Designing a minibinder for a Chloroflexota Lrp/AsnC family transcriptional regulator

The binder covers a helix, a neighbouring strand and the loop that follows it on this Lrp/AsnC family regulator from a Chloroflexota bacterium. That surface mixes hydrophobic side chains with polar groups and exposed backbone. All structures and outcomes here are computed predictions, not laboratory measurements.

Target sequence: MSTFDSKSAADPARLLDSVGRQILRLLQEDARLPFSEIGRQVGLTAPAVAERVKKMEEAGIITGFHAAVDPAKLGLGLTAYLHVTAHNGRCDPVRVFAEEQPAITECYCIAGDRDLLLKGTFESVEQLQQLVDHLLKYGSVSTTLVLATYLPRRSLG

Starting binder, 63 residues forming two helices: SKKEEIKYEKLRAINRAEIPFEVFLLEEFKKSGGKNEKKIKKVRKAFQKVIDKLKKEVKKEFN

Each variant is built on and compared with the incumbent, the best design so far. Edited residues always belong to the binder.

Problem: A variant changes glutamate 18 to arginine, valine 23 to isoleucine, phenylalanine 29 to methionine and lysine 55 to leucine. Glu18 and Lys55 hydrogen-bond to the target's strand backbone, Val23 touches target Val125 and Leu145, and Phe29 touches target Leu147 and Ala148. What would you expect for binding strength?

Solution: It probably weakens greatly, and no reliable complex is predicted. Losing two backbone bonds could contribute, but no edit is isolated.

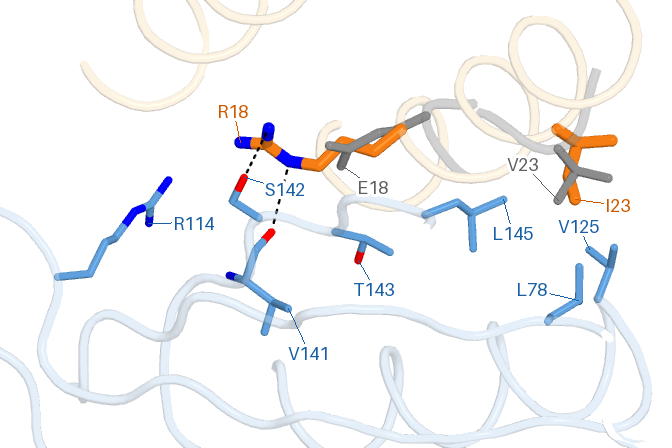
Glutamate 18 to arginine and valine 23 to isoleucine near target Thr143, Val125 and Leu145, with old side chains gray, new ones orange and target residues blue. Dashes in these pictures mark polar contacts in a single prediction; a bond that most other predictions lack is treated as absent in the text.

Problem: Glu37, in the second helix, hydrogen-bonds to target Tyr150. How does glutamate 37 to arginine affect the favourability of binding?

Solution: Predicted favourability goes down, and the binder's placement becomes uncertain. Arginine probably cannot replace a carboxylate as an acceptor for the tyrosine hydroxyl.

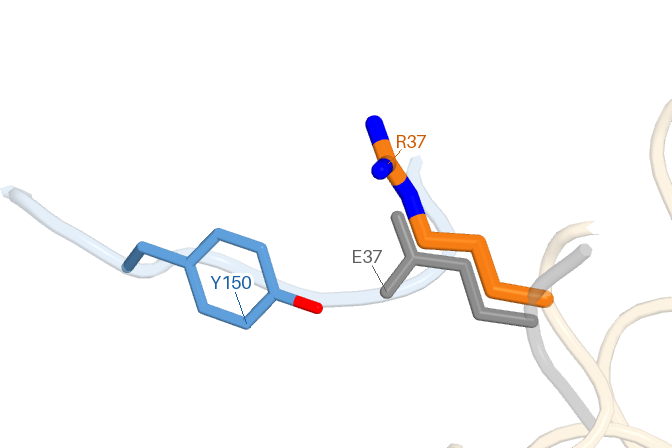
Glutamate 37 to arginine beside target Tyr150.

Problem: Phe62, near the binder's end, has no steady target contact. What does phenylalanine 62 to tyrosine do to the bound state?

Solution: The modelled bound state is about as stable. Binder Tyr8 loses contact with target Lys137, but the added hydroxyl finds no target partner.

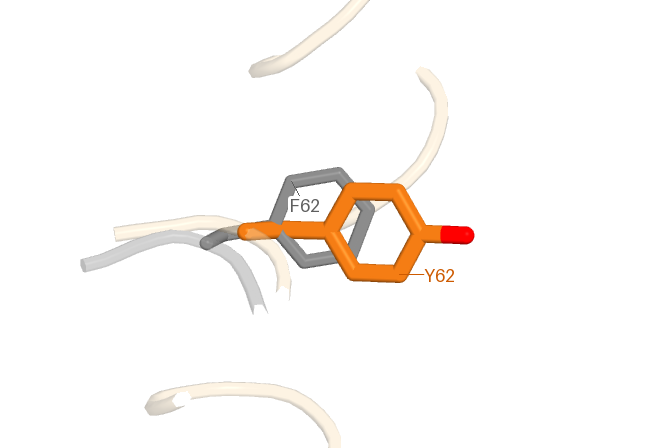
Phenylalanine 62 to tyrosine, with no target residue nearby.

Problem: Consider arginine 16 to aspartate, proline 20 to glycine, glutamate 22 to arginine and isoleucine 40 to asparagine. Arg16 forms a salt bridge with target Asp133 and Glu22 rests on target Leu145, while Pro20 and Ile40 graze target Gln129 and Leu147 respectively. Is binding better or worse?

Solution: Far worse, by prediction, with no dependable placement. Aspartate facing target Asp133 could turn attraction into repulsion, though the other edits may share the blame.

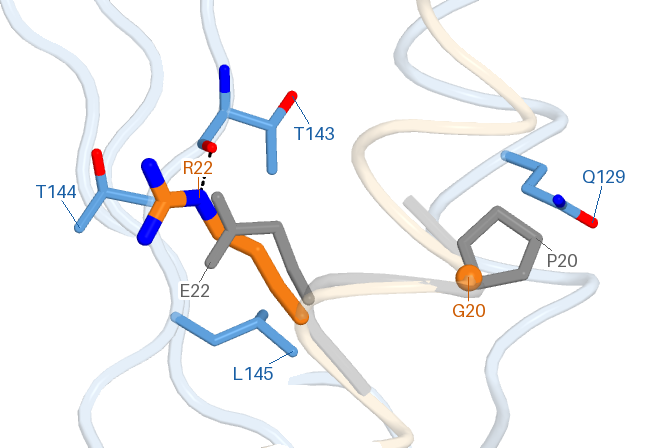
Glutamate 22 to arginine and proline 20 to glycine near target Leu145 and Gln129.

Problem: Glu18, in the first helix, bonds to the backbone of target Thr143. Would glutamate 18 to methionine hurt the binder's grip?

Solution: Yes, predicted binding weakens and the complex becomes uncertain. Methionine is probably a poor substitute for a carboxylate against polar backbone.

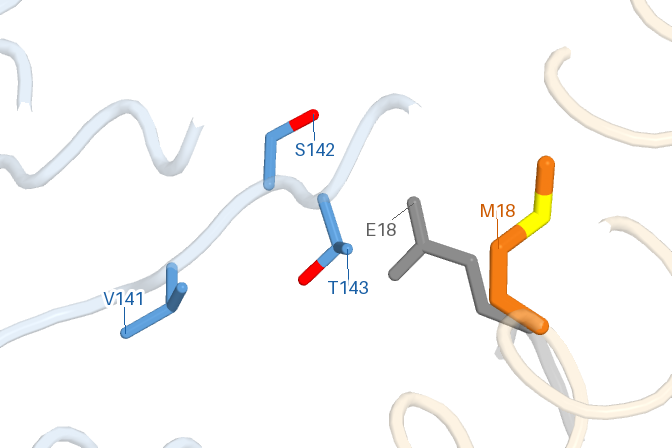
Glutamate 18 to methionine beside target Val141, Ser142 and Thr143.

Problem: Take lysine 7 to arginine, glutamine 48 to lysine, lysine 59 to tyrosine and phenylalanine 62 to tyrosine. Gln48 brushes target Ser142 and Thr143, Lys59 hydrogen-bonds to target Ser140, and the other two lack steady contacts. Could these edits boost affinity?

Solution: Yes, predicted affinity rises, and this variant becomes the incumbent. Arg7 reaches target His87, Lys48 bonds to target Ser142 and the Thr143 backbone, and Tyr59 rests against and bonds to target His87 and Ser140. Binder Asp52 also pairs with target Arg114. The wider polar network may explain the gain. Tyr62, neutral alone, still makes no steady contact.

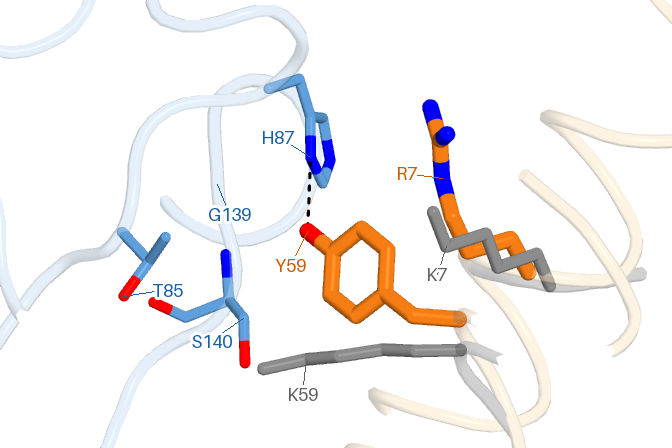
Lysine 59 to tyrosine and lysine 7 to arginine near target His87 and Ser140.

Problem: Gly33, in the binder's loop, has no steady target contact. What would you expect from glycine 33 to lysine?

Solution: Probably no change in binding. Binder Glu22 gains contact with target Thr143, but the lysine itself stays clear of the interface.

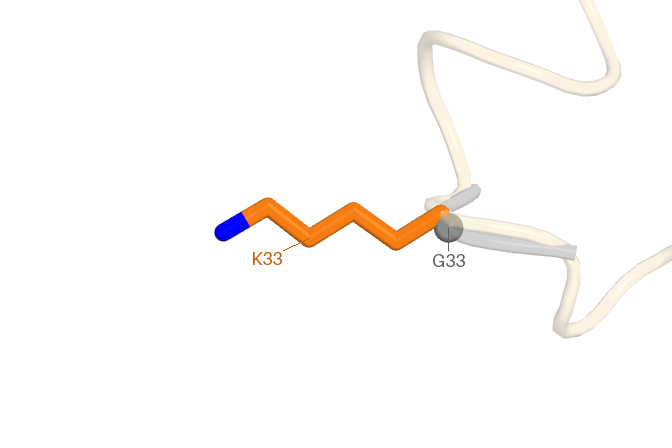
Glycine 33 to lysine, with no target residue nearby.

Problem: This variant combines leucine 11 to phenylalanine, glutamate 18 to leucine, glutamate 22 to tyrosine and arginine 44 to lysine. Leu11 touches target Ser140, Glu18 bonds to the target's Thr143 backbone, and Glu22 and Arg44 engage target Leu145. How is the favourability of binding affected?

Solution: It falls sharply in the prediction, leaving no trustworthy complex. Leucine cannot make Glu18's bond, and two new rings may crowd the strand, but their shares are unknown.

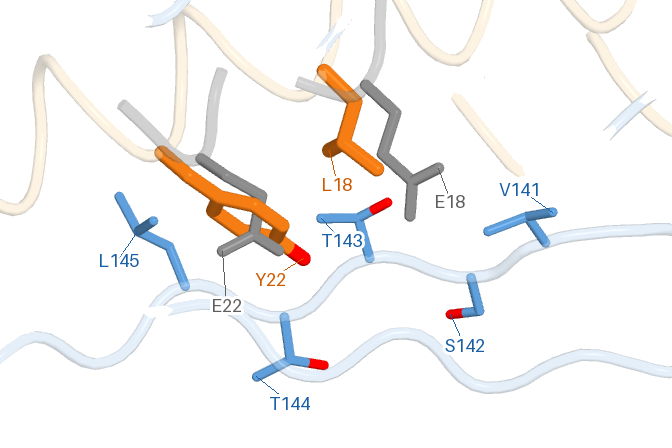
Glutamate 22 to tyrosine and glutamate 18 to leucine along target Val141 to Leu145.

Problem: Lys39, in the second helix, makes no lasting target contact. How does lysine 39 to glutamate affect the bound state?

Solution: Its predicted stability is essentially unaltered. Binder Tyr59 trades a backbone bond from target Ser140 to Ala86, while the reversed charge is probably too remote to matter.

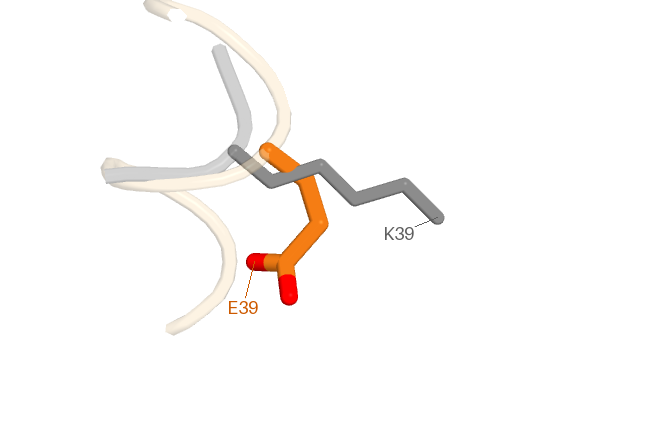
Lysine 39 to glutamate, with no target residue nearby.

Problem: Consider arginine 7 to aspartate, glutamate 22 to aspartate, leucine 26 to arginine and lysine 55 to arginine. On the target, Arg7 touches His87, Glu22 touches Leu145, Leu26 touches Leu145 and Leu147, and Lys55 bonds to the Val141 backbone. Does this variant bind better or worse than the incumbent?

Solution: Far worse, in the model, with no convincing placement. Forcing a charge against two target leucines is one plausible cause among several.

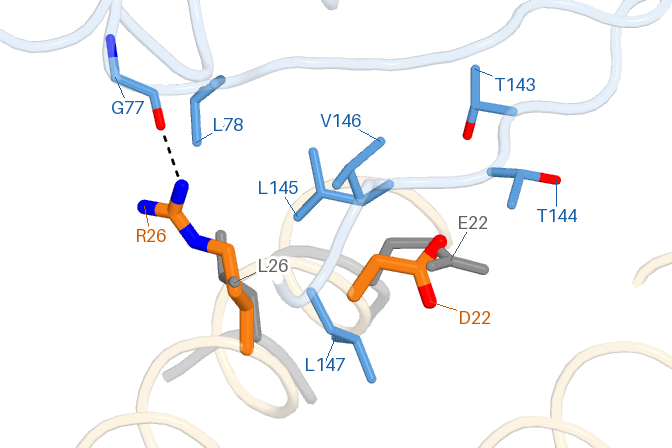
Leucine 26 to arginine and glutamate 22 to aspartate near target Leu145 and Leu147.

Problem: Lys2 begins the first helix without steady target contact. Would lysine 2 to glutamate hurt the grip?

Solution: No, binding is expected to hold steady. No contacts change, consistent with a position outside the interface.

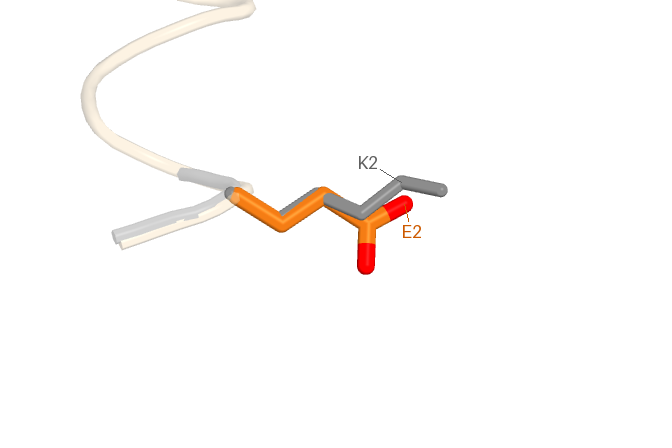
Lysine 2 to glutamate, with no target residue nearby.

Problem: Take tyrosine 8 to leucine, asparagine 15 to leucine, leucine 26 to tyrosine and arginine 44 to tryptophan. Tyr8 and Asn15 lie against the target helix around Leu136, Leu26 touches target Leu145 and Leu147, and Arg44 bonds to the target's Leu145 backbone. Could affinity rise?

Solution: No, predicted affinity drops steeply and no reliable complex emerges. Bulky rings and lost hydrogen bonds may both be responsible.

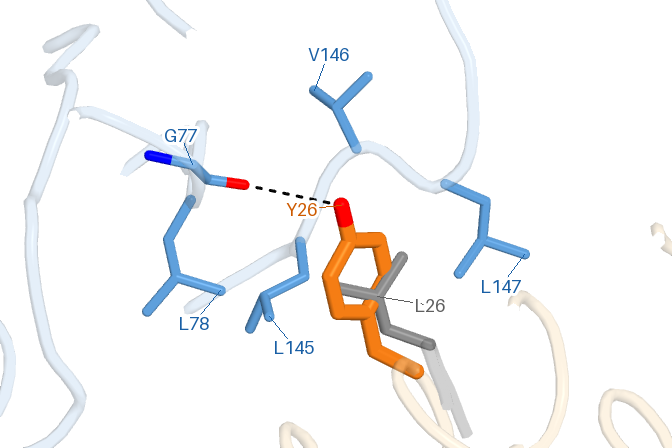
Leucine 26 to tyrosine near target Leu78, Leu145 and Leu147.

Problem: Glu18 rests on target Thr143 and bonds to its backbone. What would you expect from glutamate 18 to glutamine?

Solution: Predicted binding weakens. Gln18 keeps the bond but loses the packing, and contacts shift elsewhere, with binder Arg7, Leu11 and Ile19 losing some while Arg16 and Val23 gain. Since methionine also falls short, the carboxylate itself may matter.

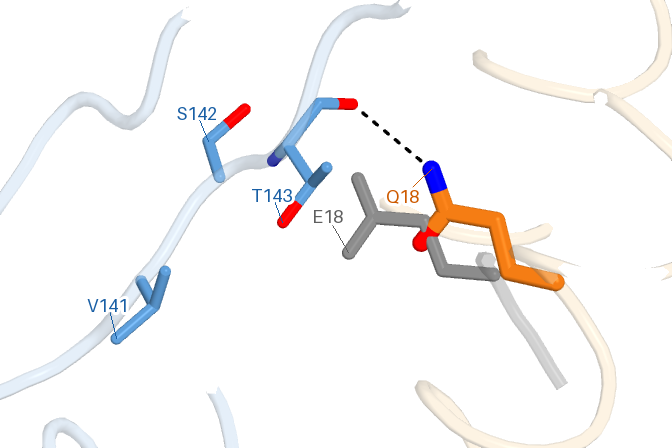
Glutamate 18 to glutamine beside target Val141, Ser142 and Thr143.

Problem: Val50, in the second helix, has no steady target contact. How does valine 50 to glutamate affect the favourability of binding?

Solution: It is about the same by prediction. Binder Leu11 slips off target Ser140, but the new charge apparently sits away from the target.

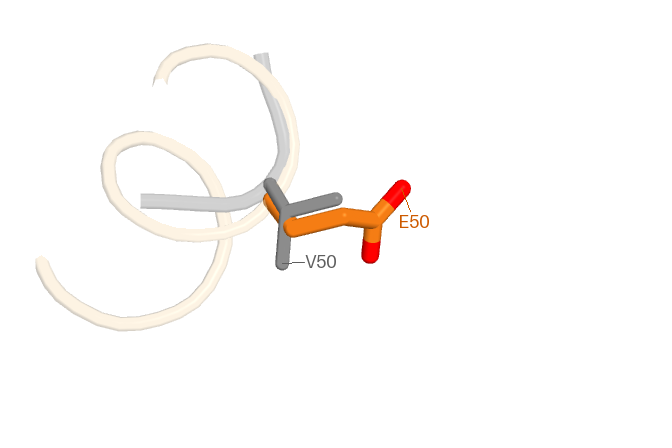
Valine 50 to glutamate, with no target residue nearby.

Problem: Consider arginine 12 to phenylalanine, glutamate 18 to lysine, glutamate 22 to leucine and lysine 48 to isoleucine. Arg12 forms a salt bridge with target Asp133, Glu18 and Lys48 bond to the target strand, and Glu22 touches target Leu145. What happens to the bound state?

Solution: It is predicted to be strongly destabilised, with no dependable placement. Several polar interactions are probably lost together.

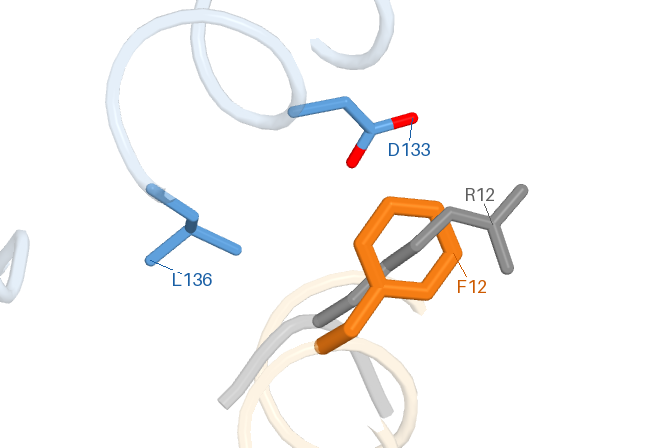
Arginine 12 to phenylalanine beside target Asp133 and Leu136.

Problem: Arg12 both touches and forms a salt bridge with target Asp133. Does arginine 12 to lysine leave binding better or worse?

Solution: Neither, as modelled binding looks about equal. Lys12 keeps the contact without the salt bridge, and binder Glu18 loses packing on target Thr143. That bridge seems dispensable, perhaps because a positive charge remains nearby.

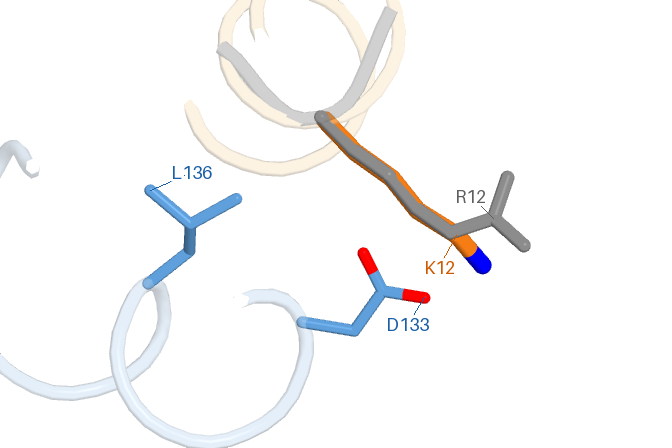
Arginine 12 to lysine beside target Asp133 and Leu136.

Problem: Pro20, within the first helix, has no steady target contact in the incumbent. Would proline 20 to glycine hurt the grip?

Solution: No, predicted binding improves, making this the incumbent. Gly20 has no steady contact either, but binder Arg16 gains bonds to target Gln129 and a salt bridge with target Glu126. Binder Arg7 and Leu11 lose their contacts, and Lys48 loses its bond to target Ser142. Removing proline may let the helix settle differently, and the earlier loss in a group containing this edit probably came from its companions.

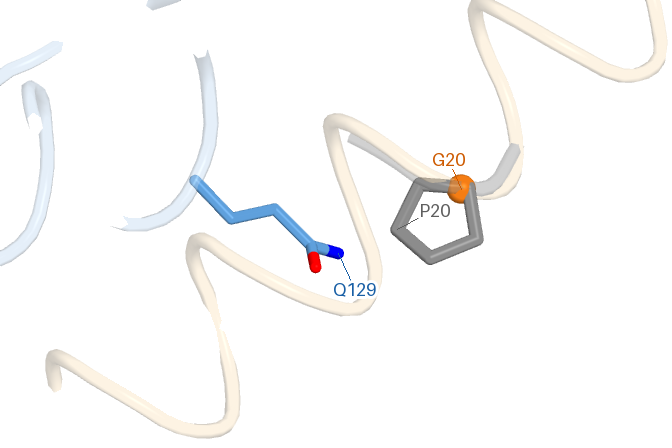
Proline 20 to glycine near target Gln129.

Problem: Asp52, in the second helix, now lacks steady target contact. Could aspartate 52 to glutamine boost affinity?

Solution: Yes, predicted affinity rises, and the edit is kept. Gln52 makes no steady contact, and binder Arg16 loses its target Glu126 bridge and its backbone bond with Gln129, so the contacts do not explain the gain. Glutamine's greater helix preference might help.

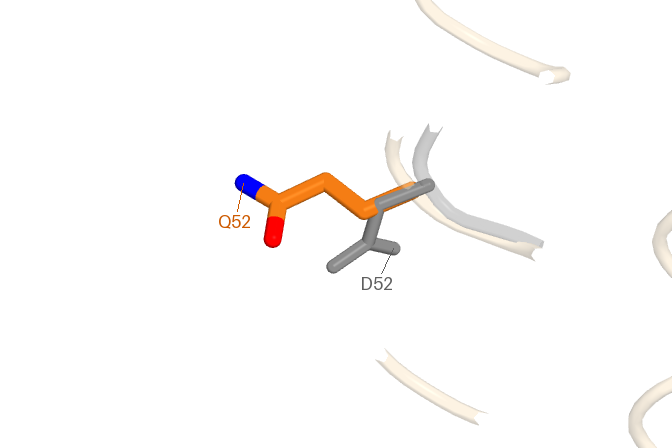
Aspartate 52 to glutamine, with no target residue nearby.

This last incumbent is the best overall, predicted to bind far better than the start. It carries Arg7, Gly20, Lys48, Gln52, Tyr59 and Tyr62.

Final binder: SKKEEIRYEKLRAINRAEIGFEVFLLEEFKKSGGKNEKKIKKVRKAFKKVIQKLKKEVYKEYN

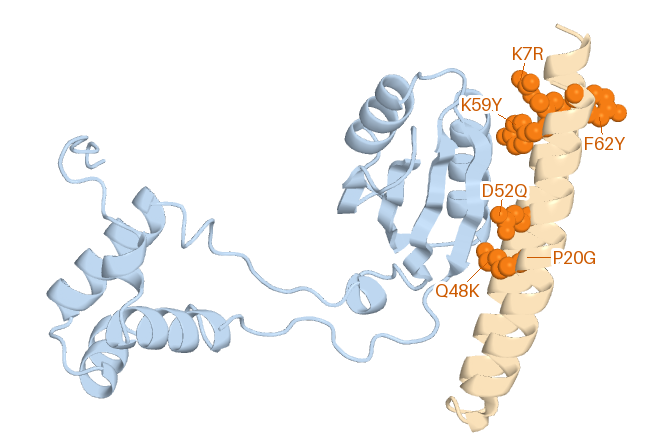
The final complex, with the target pale blue, the binder pale orange and side chains that differ from the start as orange spheres.

The predictions favor a hydrophobic centre, with binder Ile19, Val23, Leu26, Phe29 and Ile40 covering target Val125, Leu128, Val132, Leu145 and Leu147. Along the target helix, binder Tyr8 and Asn15 rest on Leu136, while Arg12 and Arg16 meet Asp133. Lysine also serves at position 12.

The target's strand appears to want polar partners for its backbone, supplied by binder Glu18, Glu22, Arg44, Lys48 and Lys55, with Tyr59 covering target His87 and Ser140. Single edits most directly support glutamate at binder positions 18 and 37, the latter facing target Tyr150, along with glycine over proline at 20 and glutamine over aspartate at 52. The predictions argue against replacing those two glutamates and, less directly, against putting charge or bulk at position 26 or stripping several polar contacts at once. Binder positions 2, 33, 39, 50 and 62 tolerate the edits tried but offer no predicted gain alone.